Researcher: The target is thioredoxin from Eubacteriales: MKILELTEQNFEQYVMHSEKPVIVDFYAPWCAPCKSMAPVLEELSSEHPDCPIGKVNVDEYPNLAREFQVMSVPTFFLIKNGKPEKRVTGAVKKSELEKWCIQAES

The starting binder is a nanobody: EVQLVESGGGLVQAGGSLRLSCAASGSTFNKGSRRWYRQAPGKQRELVASINFGGVAYYVDSVKGRFTISRDNAENTLYLQMNSLKPEDTAVYYCWDIEIGDTITDYWGQGTQVTVSS

A model of the two together, with the target as the first chain:
């Protein structure tokens, strides 16, 4: 499954109205820890098609970042039934995000 | 403690209008999206509209063009202007807010009844 680039125009449809739990990665192109997470997210996405992953470029969409009170990148949210359920800031292990997907599927 | 209080519901004939208000109190510093939900008898609660801090609104298809969500951040109040009301709009309407920090806490109002007679 391909990681979706999220915008202000598509965020509500793909994230807030999703029937599946969604991981949202708030990132910036200049952010080295964000770049290190890219292969981790690609792996996770291919392994868990029932837990789609999207990403928001905070330089392009600062109002989305503000709405979620993102103060540093990367920041990850688990969104389930249109509600942010979990957040974590900084590069994290694949297993932490994988745990989110498994628990949200139950 | 954050409290949300809805008002403005009532009985109205089809084609009529109502304006719902949701006053927020407590220590909430509302920087995020705020929402209206509704729950009709025998149905699950559904999103009606949301509005972010910058004023960008989203509406479900069934109310688009008839309902307008707005917010007054200085008064910490959320509104839903409902025009061209239909019997299908009959429901309890809830406002919703969220606090995103080290913990994530959402808040629901107690609801206000809207009844649209034919």
């Amino acid at each position: 499954m391909k990681i979706l680039e999220l915008t202000e125009q598509n965020f509500e449809q793909y994230v807030m109205h999703s029937e599946k739990p969604v991981i949202v990665d708030f990132y910036a192109p200049w952010c080295a820890p964000c770049k290190s997470m890219a292969p981790v997210l690609e792996e996770l996405s291919s392994e868990h098609p029932d837990c789609p992953i999207g990403k928001v470029n905070v330089d392009e969409y600062p109002n989305l970042a503000r709405e979620f009170q993102v103060m540093s990148v990367p920041t990850f949210f688990l969104i389930k039934n249109g509600k942010p359920e979990k957040r974590v800031t900084g590069a994290v292990k694949k297993s932490e995000l994988e745990k989110w997907c498994i628990q949200a599927e139950s | 403690e954050v409290q949300l209080v809805e008002s403005g519901g009532g009985l109205v004939q089809a084609g009529g209008s109502l304006r719902l208000s949701c006053a927020a109190s407590g220590s909430t510093f509302n920087k995020g999206s705020r929402r209206w939900y509704r729950q009709a008898p025998g149905k699950q609660r559904e999103l009606v509209a949301s509005i972010n801090f910058g004023g960008v609104a989203y509406y479900v298809d069934s109310v688009k063009g008839r309902f307008t969500i707005s917010r007054d951040n200085a008064e910490n109040t959320l509104y839903l202007q409902m025009n061209s009301l239909k019997p299908e709009d009959t429901a309890v309407y809830y406002c919703w807010d969220i606090e995103i920090g080290d913990t994530i806490t959402d808040y629901w109002g107690q609801g206000t009844q809207v009844t649209v007679s034919s």

Where do they meet?

Modeller: The site spans target helices carrying E12, M16, H17, E67 and F68, the loop residue Q69, and strands carrying F77 and K83 through R87. Numbering is sequential along each chain, not by an antibody scheme. Structures and outcomes alike are computed, and no experiment confirms them.

Researcher: Binder F53, in CDR2, rests against target R66. True or false: F53N strengthens predicted binding.

Modeller: False; predicted binding gets weaker, and no reliable pose emerges. Asparagine probably cannot replace the ring's broad contact with arginine.

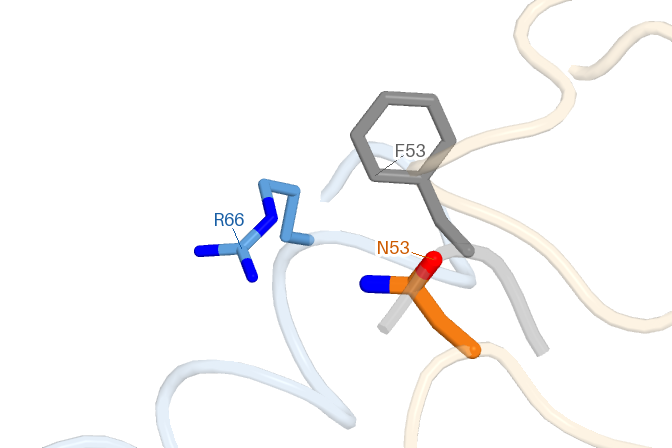
F53N near target R66, with the old side chain gray, the new one orange and target residues blue. Dashes in these pictures mark polar contacts in a single prediction; the discussion ignores those that don't recur across predictions.

Researcher: Is R35P+G101K+I104V expected to increase affinity? In CDR1, R35 hydrogen-bonds to the target's G82 backbone; in CDR3, G101 grazes target R87 and I104 lies against target F77, P84 and K86.

Modeller: No; a decrease is expected, with the pose uncertain. Proline may distort the backbone, or valine may underfill the hydrophobic patch.

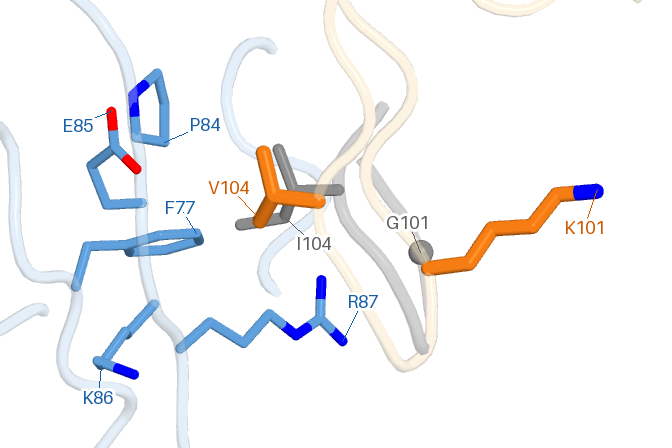
I104V and G101K near target F77, P84, K86 and R87.

Researcher: Will the target be bound less tightly after R35H+F53E+Y58N? Besides R35 and F53, this replaces CDR2's Y58, which touches target E12 and hydrogen-bonds to target H17.

Modeller: Yes, less tightly in the prediction. The candidate has no dependable placement, though losing two aromatic contacts is a plausible cause.

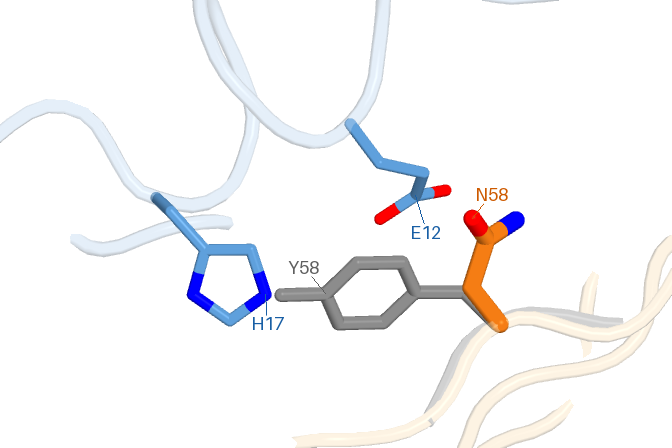
Y58N, laid onto the earlier pose, near target E12 and H17.

Researcher: Would S50F+F53L+G101N bind any differently from the working design? S50, in CDR2, only brushes target E12, while F53 and G101 sit by target R66 and R87.

Modeller: No, predicted binding is essentially the same, so the starting design stays. In a shifted pose, F50 meets target M16, L53 meets target R66 and E67, and N101's backbone bonds to target R87. Contacts lost by binder S33 and L47 may offset these gains.

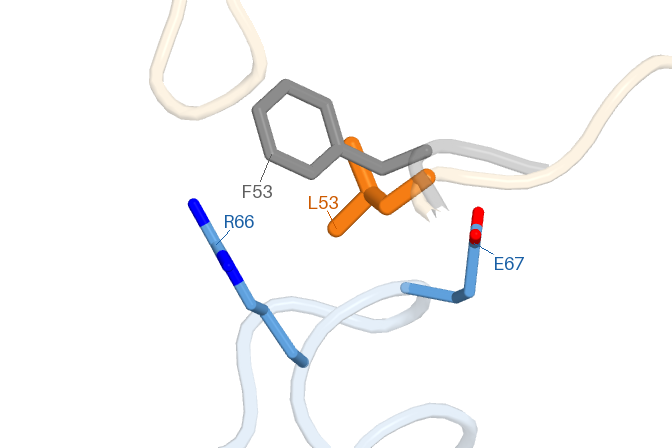
F53L near target R66 and E67.

Researcher: True or false: F53N+V56S+I98F strengthens predicted binding. F53 leans on target R66, CDR2's V56 skims target E8, and CDR3's I98 touches target P84.

Modeller: True, predicted binding improves greatly, and this becomes the working design. F98 reaches both target F68 and P84, while N53 and S56 make no lasting contact. The pose shifts, and binder R35 now touches target M16 and forms salt bridges with target E12 and E67. Since F53N alone hurts, the new ring is the likeliest contributor, but this candidate does not isolate it.

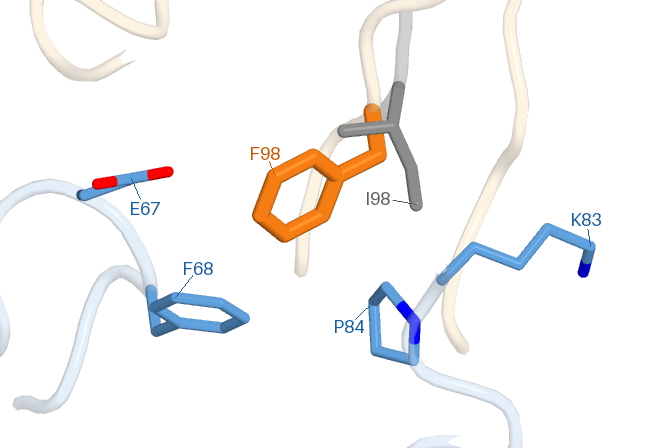
I98F near target E67, F68, K83 and P84.

Researcher: Is N52T+W96M+D106T expected to increase affinity? CDR2's N52 has no stable partner; in CDR3, W96 touches target K83 and P84, and D106 forms a salt bridge with that lysine.

Modeller: Yes, an increase is expected, and all three mutations carry forward. M96 and T106 both touch target K83, T52 grazes target E12, and framework Y37 and R45 gain hydrogen bonds to target N81. Removing tryptophan's bulk may let the framework approach.

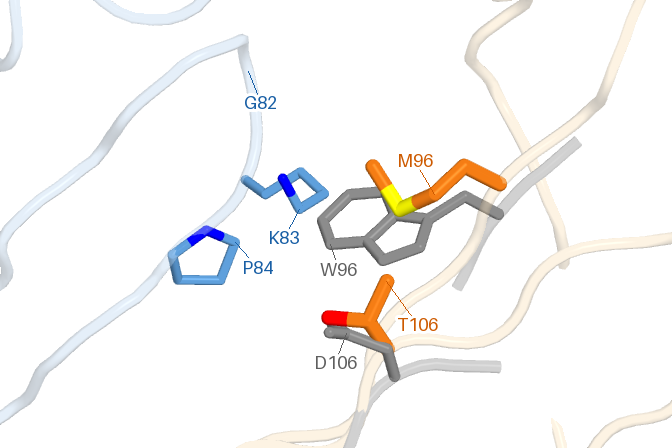
W96M and D106T near target G82, K83 and P84.

Researcher: CDR3's T103 hardly reaches target R87. Will the target be bound less tightly after T103V?

Modeller: No, about equally tightly by prediction, so T103 stays. Valine is just as peripheral, which probably explains the indifference.

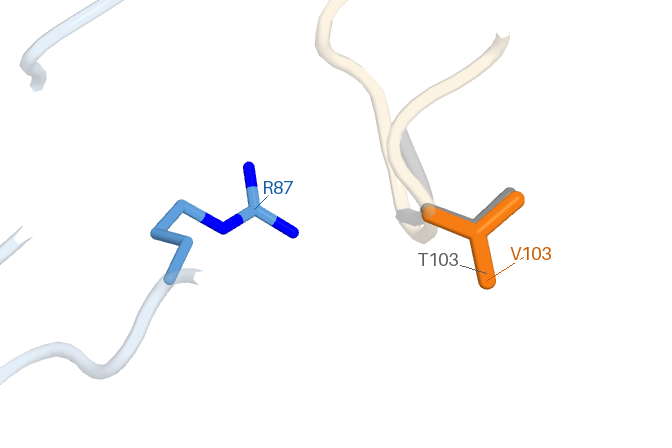
T103V near target R87.

Researcher: Would R34K+Y59Q+I100L change binding? CDR1's R34 forms a salt bridge with target E67, and CDR2's Y59 brushes target H17. CDR3's I100 nestles among target F68, Q69, F77, P84 and R87.

Modeller: Yes, modelled binding is weaker. K34 loses the bridge, Q59 remains marginal, and L100's backbone hydrogen bond moves from target Q69 to R87. Lysine keeps the charge but may lack arginine's reach and geometry.

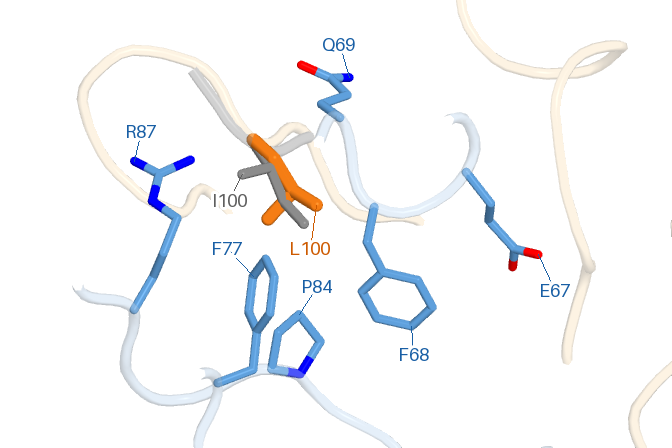
I100L near target F68, Q69, F77, P84 and R87.

Researcher: Binder F98 sits against target F68 and P84. True or false: F98M strengthens predicted binding.

Modeller: False; predicted binding gets far weaker. Methionine touches the same residues, but binder R34 loses target E67 and binder Y37 loses target N81. A rigid, flat ring may hold the surrounding interface in place better than a flexible chain.

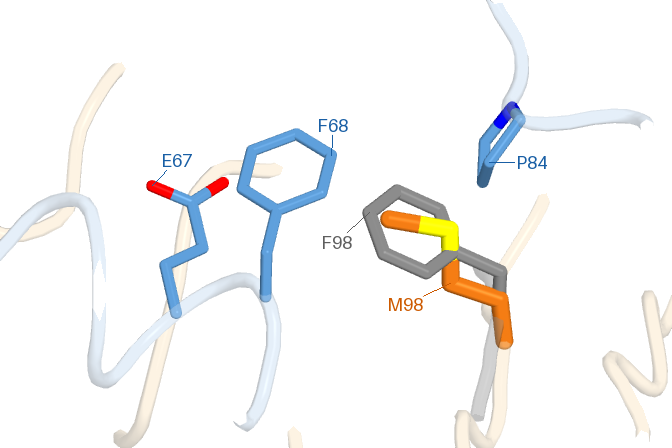
F98M near target E67, F68 and P84.

Researcher: Is F98Y, at that same contact, expected to increase affinity?

Modeller: No; essentially no change is expected, and F98 stays. Tyrosine touches target M16 and P84 and hydrogen-bonds to target E67, which loses its bridge to binder R35. The ring seems to be what matters, with the hydroxyl only trading contacts.

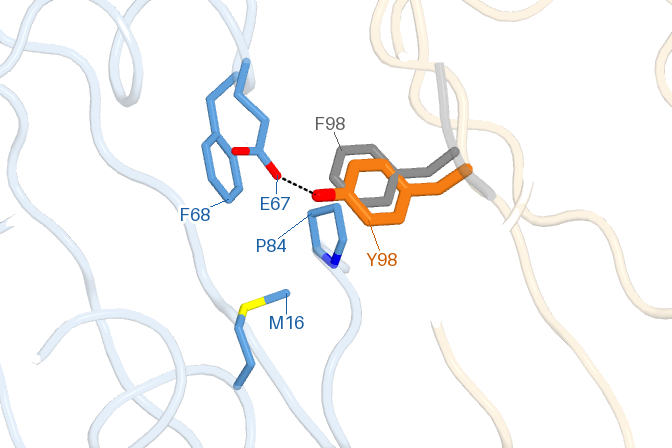
F98Y near target M16, E67, F68 and P84.

Researcher: Binder M96 lies along target K83. Will the target be bound less tightly after M96Y?

Modeller: Yes, less tightly, as modelled. Tyrosine still touches that lysine, but binder T106 no longer does, suggesting that a ring crowds this spot.

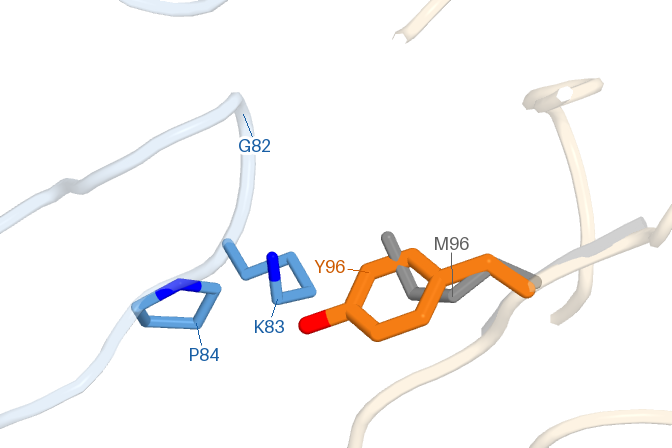
M96Y near target G82, K83 and P84.

Researcher: Would R35M+S50F+F98G bind any differently? R35 bridges target E12 and E67, S50 now hydrogen-bonds to target E12 and H17, and F98 covers target F68 and P84.

Modeller: Yes, far more weakly in the prediction, and without a trustworthy pose. Removing the ring at 98 is a likely cause, given F98M, though the polar losses may contribute.

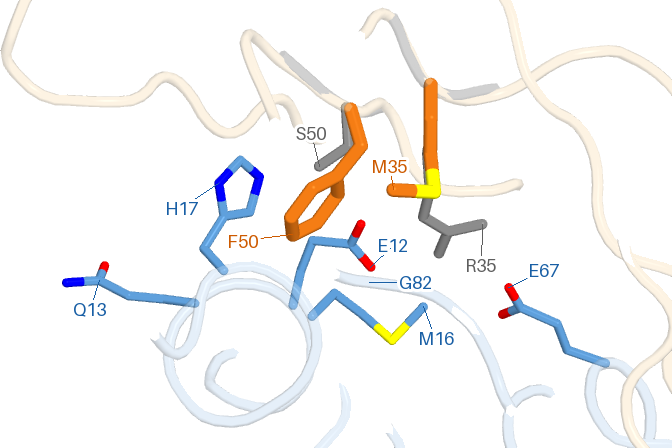
R35M and S50F, laid onto the earlier pose, near target E12, M16, H17 and E67.

Researcher: True or false: R34H+T52A+I100E strengthens predicted binding. R34 pairs with target E67, T52 skims target E12, and I100 occupies the patch around target F68 and F77.

Modeller: False; predicted binding gets much weaker. The pose is unresolved, but burying glutamate among hydrophobic residues is probably costly, and histidine is a poor salt-bridge partner.

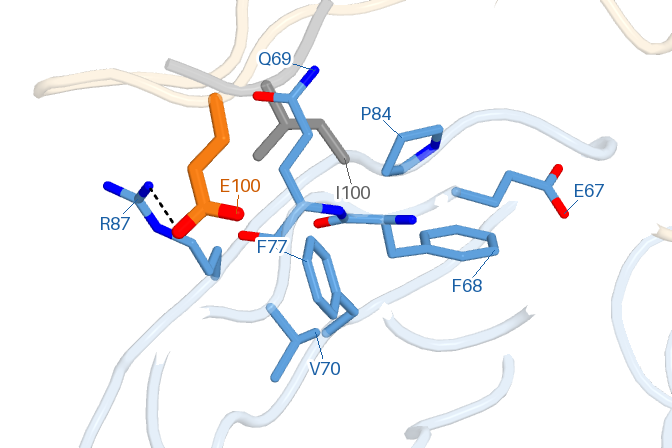
I100E near target F68, Q69, F77, P84 and R87.

Researcher: Is Y58K+F98W+I104D expected to increase affinity? Y58 lies across target E12, Q13 and H17, while F98 and I104 flank target P84.

Modeller: No; a large decrease is expected, with no settled pose. Aspartate may clash chemically with the hydrophobic patch, tryptophan may be too large, and lysine lacks tyrosine's flat face. Their effects cannot be separated.

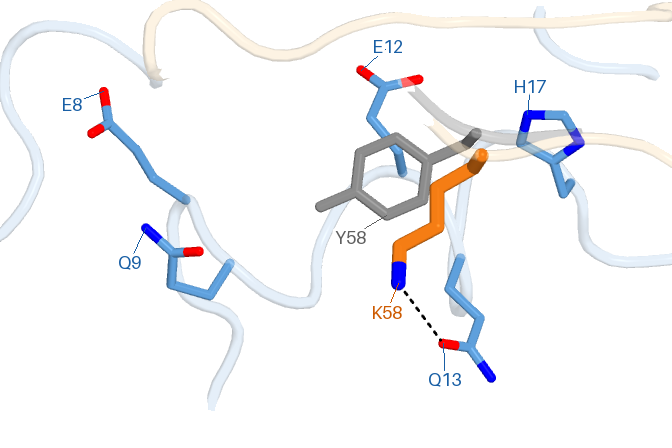
Y58K near target Q9, E12, Q13 and H17.

Researcher: Will the target be bound less tightly after S50V+F98Y+I100S? S50 bonds to target E12 and H17; F98 and I100 share target F68 and P84.

Modeller: Yes, far less tightly by prediction, and the placement is uncertain. F98Y alone is tolerated, which points toward losing S50's hydroxyl, I100's hydrophobic bulk, or both.

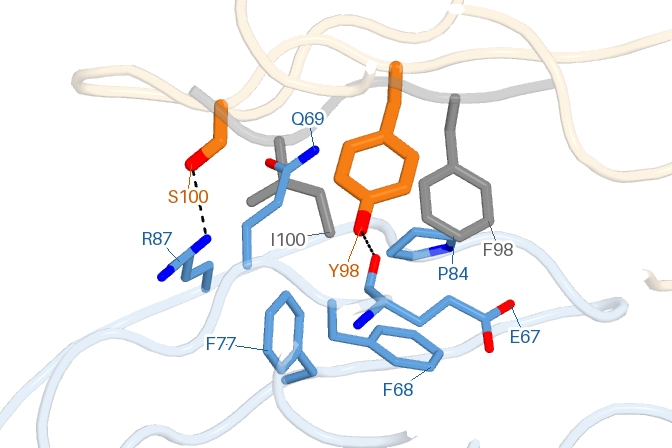
I100S and F98Y near target E67, F68, F77 and P84.

Researcher: Would R34T+S50N+I100S change binding? These binder positions contact target E67, the target's E12 and H17, and its F77 patch, respectively.

Modeller: Yes, computed binding is far weaker. T34 loses its partner, although N50 keeps the hydrogen bonds and S100 bonds to target F68, Q69 and R87. Those polar contacts apparently cannot replace a salt bridge and hydrophobic burial.

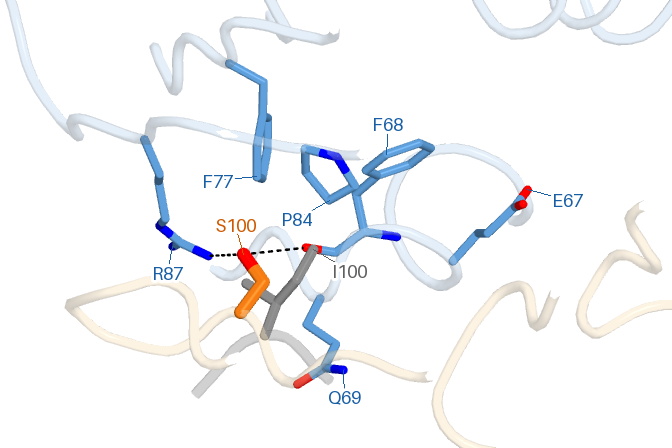
I100S near target F68, Q69, F77 and R87.

Researcher: Binder R35 bridges target E12 and E67 and touches target M16. True or false: R35S strengthens predicted binding.

Modeller: True, predicted binding improves, and the mutation is kept. Serine makes no persistent contact, but binder R34 now bridges both glutamates and binder T52 hydrogen-bonds to target E8. The adjacent arginines may have been competing for one acidic patch.

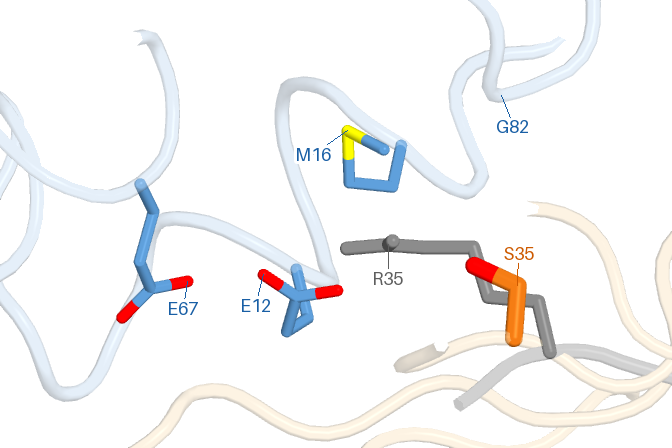
R35S near target E12, M16, E67 and G82.

Researcher: Which design comes out best overall?

Modeller: The one carrying R35S+N52T+F53N+V56S+W96M+I98F+D106T, confidently placed and predicted to bind far better than the start: EVQLVESGGGLVQAGGSLRLSCAASGSTFNKGSRSWYRQAPGKQRELVASITNGGSAYYVDSVKGRFTISRDNAENTLYLQMNSLKPEDTAVYYCMDFEIGDTITTYWGQGTQVTVSS

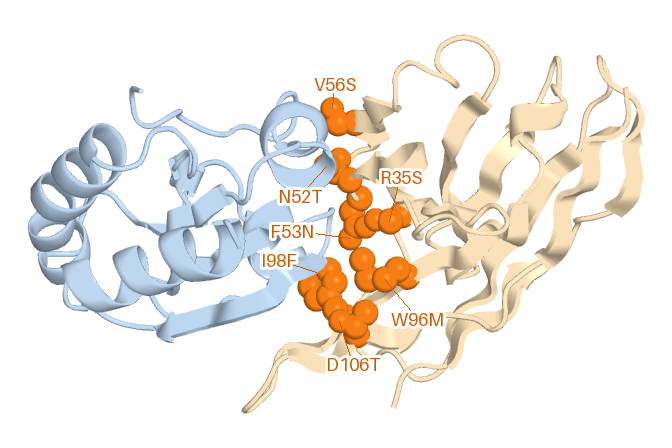
The whole final complex, with the target pale blue, the binder pale orange and side chains that differ from the start as orange spheres.

Researcher: What does this target want from a binder?

Modeller: The predictions favor hydrophobic cover over target F68, F77 and P84. The clearest preference is phenylalanine or tyrosine at binder 98; isoleucines at 100 and 104 complete the patch, though the evidence for them comes from combined mutations. Beside target K83, methionine at binder 96 does better than tyrosine.

On the polar side, they favor arginine at binder 34 facing target E12 and E67, with a small serine beside it at 35. Binder S50 supplies hydrogen bonds and binder Y58 a flat face around target E12 and H17. They disfavor removing the ring at 98, and candidates that replace R34 or put polar or acidic side chains at 100 or 104 fare poorly, even when new hydrogen bonds form.